# Exploring a minibinder's interface with a DUF1330 protein

A lone phenylalanine sits on one strand of the binding site, a largely nonpolar surface built from both strands and helices. The target was a DUF1330 domain-containing protein from Actinomycetes, and the binder was a 72-residue helical miniprotein.

Target sequence: MSETTAPNTTRTPAYSITEVLQVLDPAGAQRYAELTPATVEKFGGRFVVLGASPTAAEGEAGIVAAVVQWPDMETLQAWYDSAEYAPAREIAATAMRRRLIFLPGTAPAA

Starting binder: MDYNVMREAVKRILRIAKEYNIELEDETKEYIRKAQEYLEAGSDTAEALGFLLGIGFILAKIQQQAEEKRRQ

Predicted structure:
Amino acid sequence: MSETTAPNTTRTPAYSITEVLQVLDPAGAQRYAELTPATVEKFGGRFVVLGASPTAAEGEAGIVAAVVQWPDMETLQAWYDSAEYAPAREIAATAMRRRLIFLPGTAPAA
Amino acid sequence: MDYNVMREAVKRILRIAKEYNIELEDETKEYIRKAQEYLEAGSDTAEALGFLLGIGFILAKIQQQAEEKRRQ
């Protein structure tokens, strides 16, 4: 038995938050930076924060941080797993130490 | 997009390099030059965003080099 009566298709955005803690291979990090934004745009991601030298209000801050807004969590995951992003992802594995986390949004800002 | 943070990052890179007598590699100098051209043009293309991110990585490296010199 299945019943679907939800005509509203409003999507909840998702966010990827990157914090680079250390650069291990500067040439690799530059290559990563060259490759990555096009893959983000292809999957509909939008950089809403991109900054160097985050301010550490408490604890340690990374040295580069980015927040990308995505149409939804499914799309964010598809980007991360994509053939398009894979070369950059492989470079990052040896070029930097980073924290990369994914969060669902709760509601758009006003 | 707010490019002020990235523009300040380029200034900081150059200031630290001069202050600590750190020689930037030719490839790094060329990358910075290209990034400055894209920042001045105000482009939002993927290429321009790539340069902004790359400048952050260069800043991170030179800050590490400066810290190492301070400990000597």

All structures and binding outcomes here were computed, and none was measured. Each variant was built on and compared with the reference, meaning the best design up to that point. Its mutations were carried forward only if it became the new reference.

Variant 1. Binder Ala46, which rested against target Pro37 and Ala38 from the third helix, was changed to Asp. The variant was predicted to bind less tightly than the reference. It had no reliable modelled position, perhaps because a charged group is costly to press against nonpolar residues.

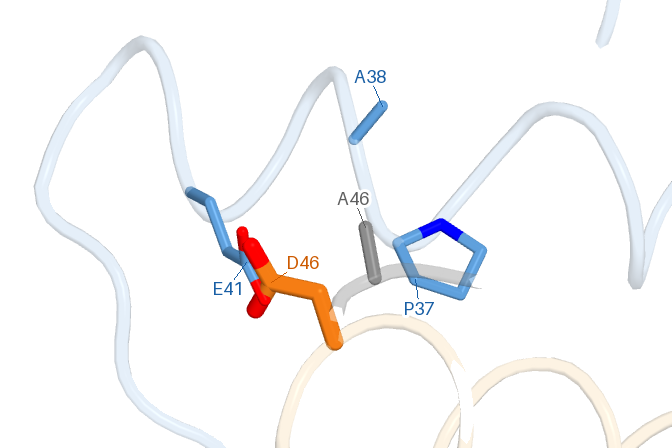
Ala46 to Asp overlaid on the reference pose, with the old side chain gray, the new one orange and target Pro37, Ala38 and Glu41 blue. Dashes in these pictures mark polar contacts in a single prediction; the text follows the consensus of the predictions, so the two can differ.

Variant 2. Leu52 to Phe came with Phe57 to Val, both in the third helix. Leu52 grazed target Leu50, while Phe57 nestled among target Val20, Val23, Ala29, Tyr32, Ala33, Val64 and Met96. Predicted affinity was compromised. The binding geometry was uncertain, but valine may have left that hydrophobic pocket underfilled.

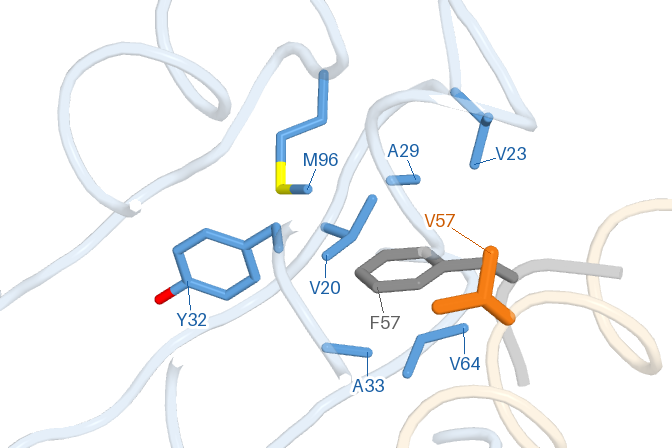
Phe57 to Val among target residues including Val20, Tyr32 and Met96.

Variant 3. Arg12 to Gly removed a first-helix side chain that hydrogen-bonded to target Ser53. This was a predicted setback. No dependable complex emerged, and either the missing bond or glycine's tendency to loosen helices could have been responsible.

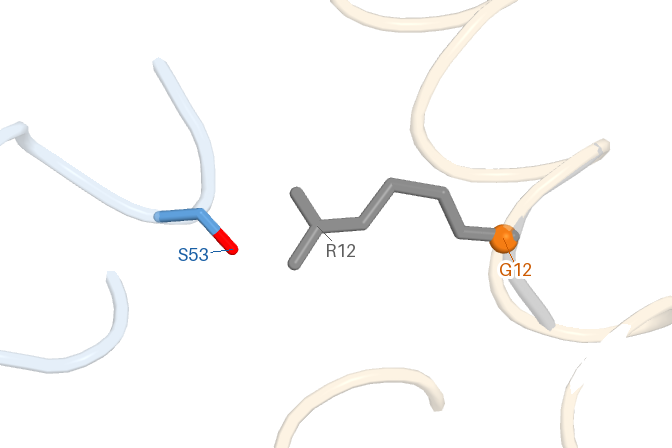
Arg12 to Gly near target Ser53, overlaid on the reference pose.

Variant 4. Leu53 to Tyr was paired with Ile58 to Phe in the third helix. Leu53 touched target Tyr32, Ala33 and Leu50, whereas Ile58 had no consistent partner. The variant was predicted to bind far more tightly and became the reference. Tyr53 kept leucine's contacts and added target Phe47, Gly51 and Ala66. Phe58 only brushed target Gln30, and Phe57 lost touch with target Tyr32. Tyrosine's broader reach seemed the likelier cause, though neither mutation was tested alone.

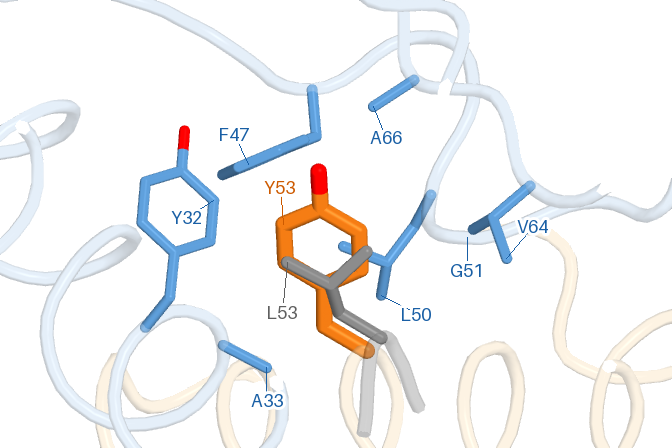
Leu53 to Tyr among target residues including Tyr32, Phe47, Leu50 and Ala66.

Variant 5. Leu49 to Val and Leu59 to Pro altered the third helix, where Leu49 leaned on target Pro37 and Leu50, and Leu59 skimmed target Ser53. Computed affinity was severely compromised. The binder could not be placed with confidence. Proline may have disrupted the helix, and valine may have fallen short of leucine's partners.

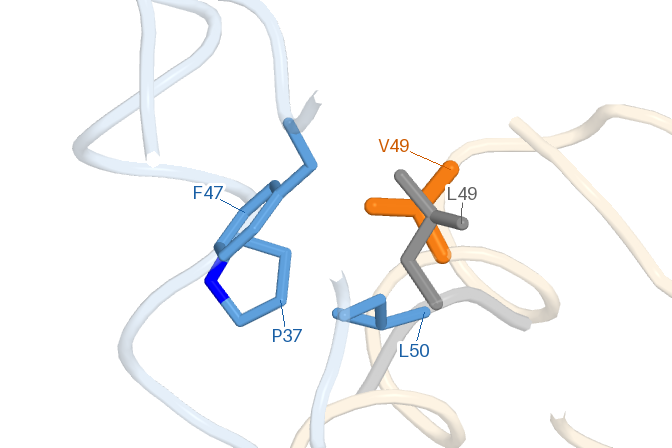
Leu49 to Val near target Pro37, Phe47 and Leu50, overlaid on the reference pose.

Variant 6. Tyr31 to Phe accompanied Phe57 to Leu. Tyr31, in the second helix, lay against target Gln30, and Phe57 occupied its hydrophobic pocket. The pair was a large predicted setback. No clear binding mode emerged, possibly because leucine filled the pocket less fully than a ring.

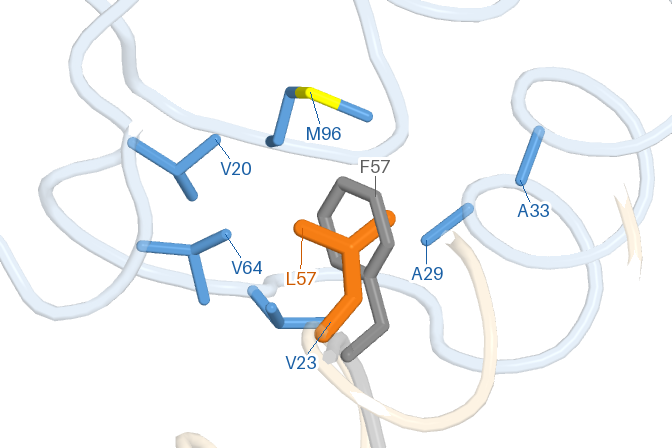
Phe57 to Leu among target residues including Val20, Val23 and Met96.

Variant 7. Ala46 to Val and Phe58 to Ser changed the contact with target Pro37 and Ala38 and the light touch on target Gln30, respectively. The variant was predicted to bind far less tightly. Yet Val46 additionally reached target Glu41, and Ser58 hydrogen-bonded to Gln30, so the contacts did not explain the loss.

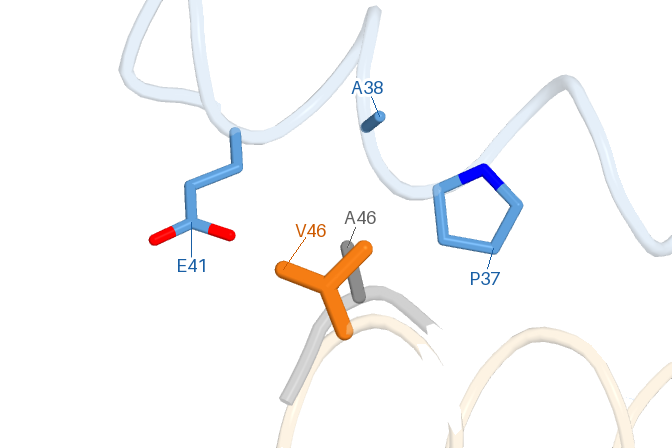
Ala46 to Val beside target Pro37, Ala38 and Glu41.

Variant 8. Tyr31 to Ile, beside target Gln30, was combined with Tyr53 to Leu, which replaced the ring spanning the target's helix and strands. Predicted affinity fell steeply. Ile31 still met Gln30, but Leu53 lacked tyrosine's contacts with target Tyr32, Gly51 and Ala66, suggesting that this wider coverage mattered.

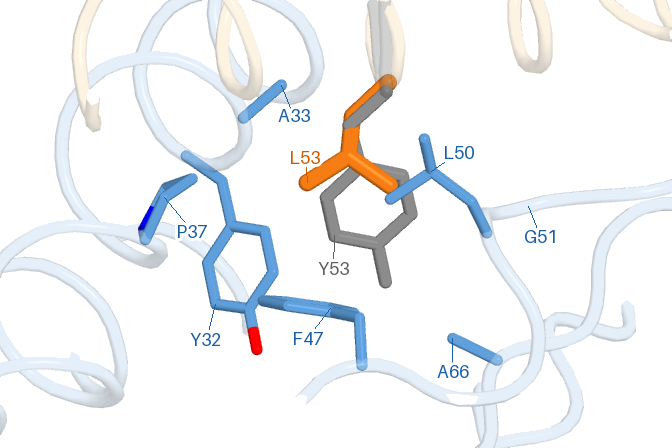
Tyr53 to Leu among target residues including Tyr32, Phe47, Gly51 and Ala66.

Variant 9. Tyr31 to Lys and Tyr53 to Phe changed the same Gln30 contact and spanning ring. The result was a major computed setback. Lys31 gained a salt bridge to target Glu34, while Phe53 picked up target Val64 but lost Tyr32 and Phe47. The hydroxyl of Tyr53 may have helped seat the ring, although the paired mutation left that uncertain.

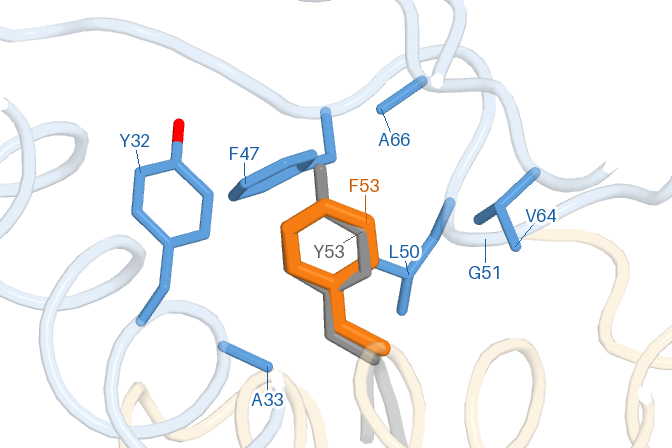
Tyr53 to Phe among target residues including Tyr32, Phe47 and Val64.

Variant 10. Gly50 to Ser came with Gln65 to Lys in the third helix. Gly50 lightly touched target Ala33, Glu34 and Pro37, and Gln65 made no lasting contact. Binding was predicted to be much weaker. The model found no convincing arrangement, perhaps because even serine crowded the close approach between helices.

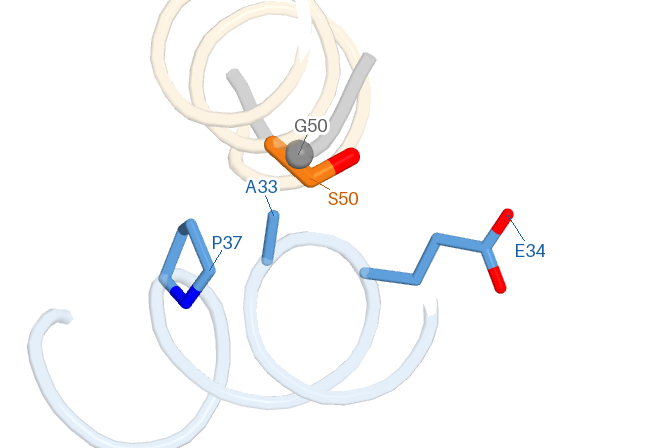
Gly50 to Ser facing target Ala33, Glu34 and Pro37.

Variant 11. Met1 to Leu was joined by Ala46 to His. Met1, in the opening loop, contacted target Leu50, and Ala46 met target Pro37 and Ala38. Modelled affinity was badly compromised. Leu1 moved to target Phe47, while His46 hydrogen-bonded to target Glu41 but left Pro37. Histidine may have been too bulky there.

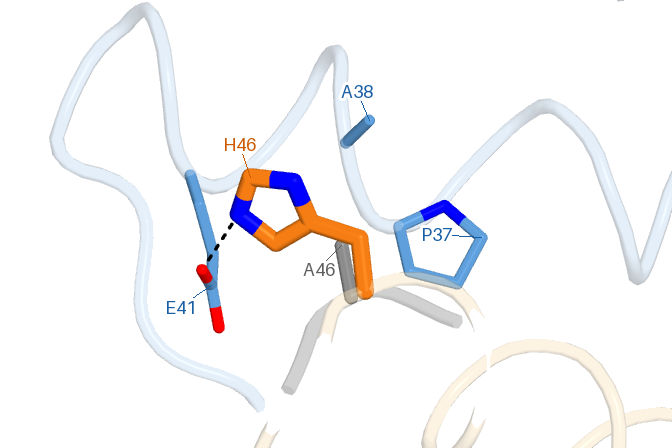
Ala46 to His beside target Pro37, Ala38 and Glu41.

Variant 12. Gln63 to Arg changed a third-helix residue in faint contact with target Ser53. It was a large predicted setback. Arginine made the same faint contact, leaving no evident explanation at the interface.

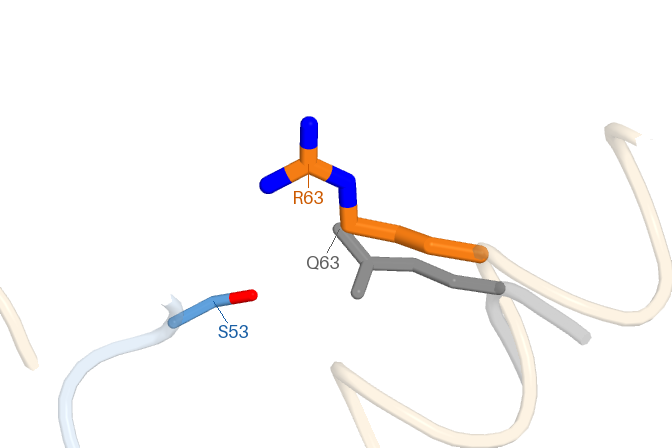
Gln63 to Arg near target Ser53.

Variant 13. Leu52 to Met altered a glancing contact with target Leu50, and Tyr53 to Trp enlarged the ring that reached from target Tyr32 to Phe47. The variant was predicted to bind far less tightly. Met52 behaved much like leucine, but Trp53 lost target Phe47 and Gly51, hinting that shape mattered more than size.

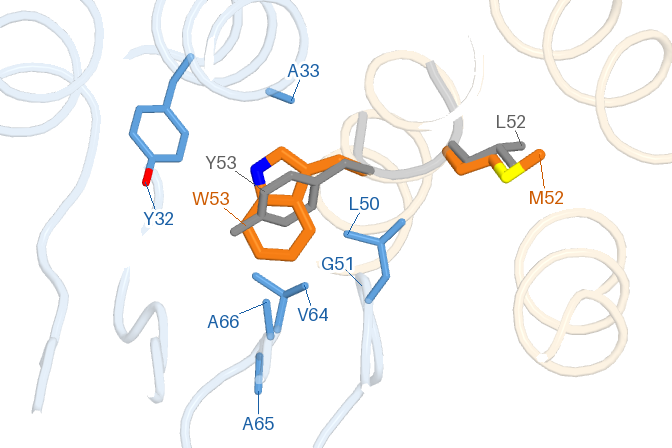
Tyr53 to Trp and Leu52 to Met near target residues including Tyr32, Leu50 and Ala66.

Variant 14. Ala46 to Leu, against target Pro37 and Ala38, was paired with Phe58 to Leu, at the fringe of target Gln30. Predicted affinity declined. Leu46 added target Glu41, and both Tyr31 and the Gly54 backbone of the binder gained hydrogen bonds to Gln30. These extra contacts did not account for the decline.

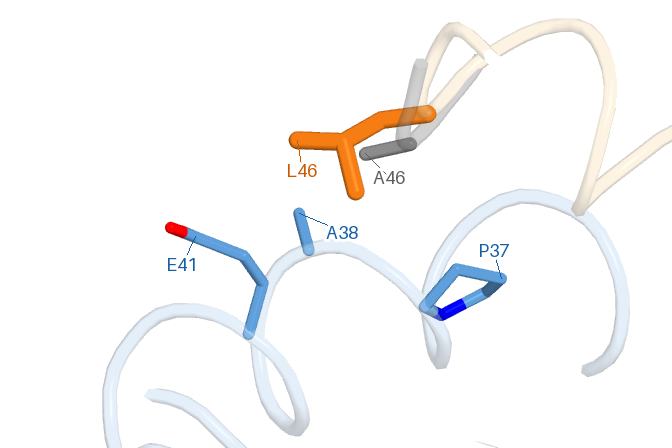
Ala46 to Leu beside target Pro37, Ala38 and Glu41.

Variant 15. Leu49 to Phe and Gly56 to Tyr added rings to the third helix. Leu49 had rested on target Pro37 and Leu50, and Gly56 had brushed target Gly51 and Val64. This was a severe predicted setback. No trustworthy placement emerged, plausibly because the added bulk held the helix off the target.

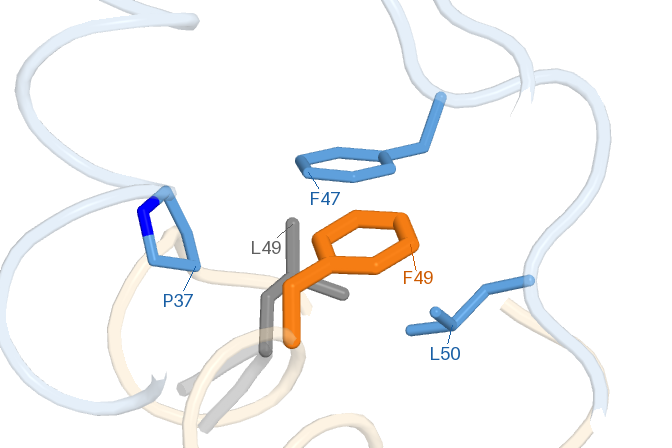
Leu49 to Phe near target Pro37, Phe47 and Leu50, overlaid on the reference pose.

Variant 16. Phe57 to Leu, in the pocket around target Val20 and Met96, came with Gln63 to Glu, near target Ser53. The variant was expected to bind much more weakly. Its geometry was unresolved, as with the other Phe57 replacements, again suggesting that the pocket preferred a ring.

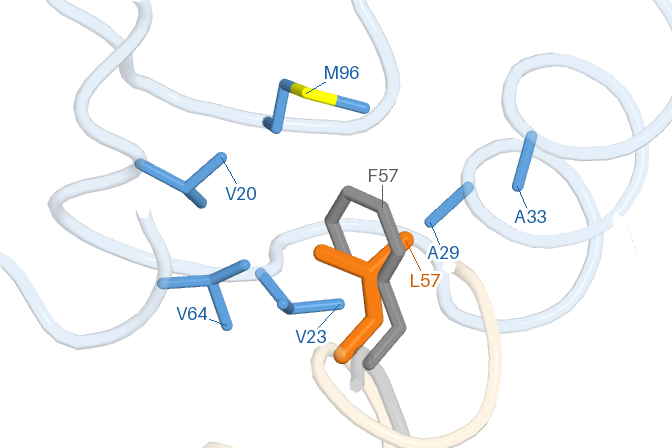
Phe57 to Leu among target residues including Val20, Ala29 and Met96.

Variant 17. Tyr31 to Arg, made alone, replaced the ring lying against target Gln30. Predicted affinity improved, and this became the reference. Arg31 formed a salt bridge with target Glu34, and the binder's Gly54 backbone hydrogen-bonded to Gln30. Charge pairing probably helped. Lysine had made the same bridge in variant 9, where losing Tyr53 may have outweighed any benefit.

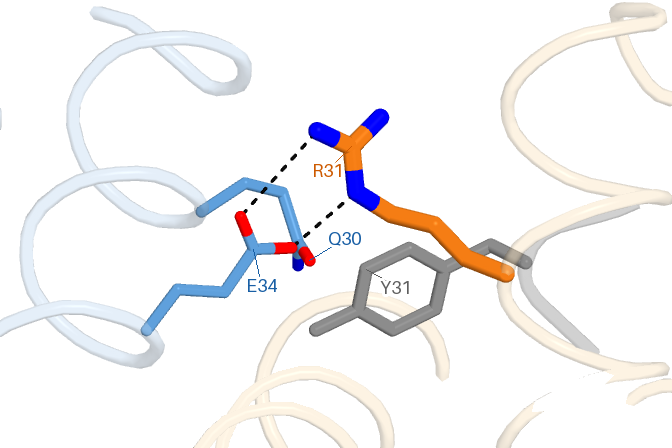
Tyr31 to Arg beside target Gln30 and Glu34.

Variant 18. Leu49 to Tyr accompanied Gly54 to Tyr. Leu49 sat against target Pro37, and Gly54 made the backbone hydrogen bond to target Gln30. The pair was a large computed setback. The complex could not be modelled reliably, perhaps because the rings did not fit between the helices.

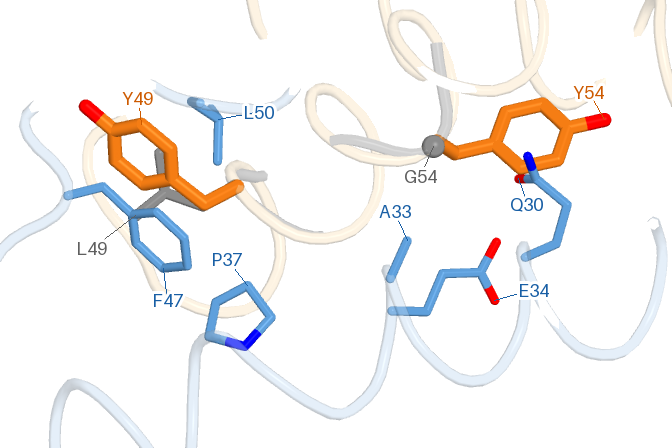
Leu49 to Tyr and Gly54 to Tyr near target Gln30, Ala33 and Pro37, overlaid on the reference pose.

Variant 19. Met6 to Gln in the first helix was combined with Lys61 to Val in the third. Met6 grazed target Leu50 and Gly51, and Lys61 touched target Pro26. The variant was predicted to bind more tightly and became the reference. Gln6 hydrogen-bonded to the Leu50 backbone, and Val61 met target Val23 as well as Pro26. Elsewhere, binder Val5 settled against target Ala52 and Arg31 against target Gln30, while Phe57 traded target Val23 and Val64 for Tyr32. The new hydrogen bond, valine's nonpolar fit or both may have helped.

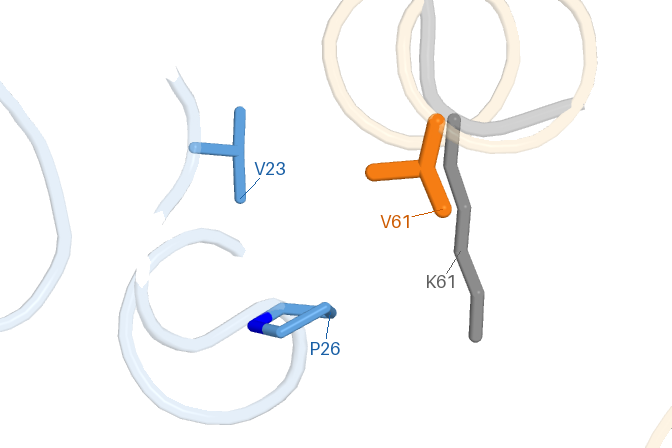
Lys61 to Val beside target Val23 and Pro26.

Variant 19 ranked best overall and was predicted to bind far better than the start, with a confidently modelled interface. It carried Met6 to Gln, Tyr31 to Arg, Leu53 to Tyr, Ile58 to Phe and Lys61 to Val.

Final binder: MDYNVQREAVKRILRIAKEYNIELEDETKERIRKAQEYLEAGSDTAEALGFLYGIGFFLAVIQQQAEEKRRQ

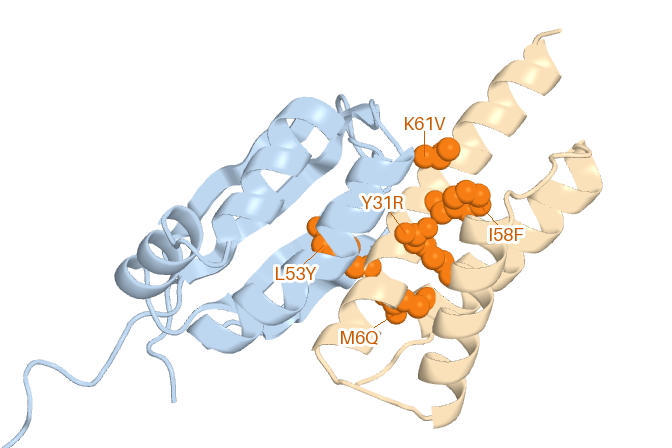
The final complex, with the target pale blue, the binder pale orange and side chains that differ from the start as orange spheres.

Against this target, the predictions favored a third helix centered on two aromatic residues: Tyr53, reaching from target Tyr32 to Phe47 and Ala66, and Phe57, in the pocket by target Val20 and Met96. Around them, nonpolar Ala46 and Leu49 covered target Pro37, Ala60 met target Ile63, and Val61 met target Val23 and Pro26. The favored polar partners were Arg31 for target Glu34 and Gln6 for the target's Leu50 backbone.

The predictions disfavored variants that replaced either central ring, swapped Leu49, enlarged or charged Ala46, put proline in the third helix, or added side chains at binder Gly50, Gly54 or Gly56. Most of that evidence came from paired mutations, so the individual preferences remained inferences. Single mutations supported arginine over tyrosine at position 31, and argued against glycine at 12, aspartate at 46 and arginine at 63.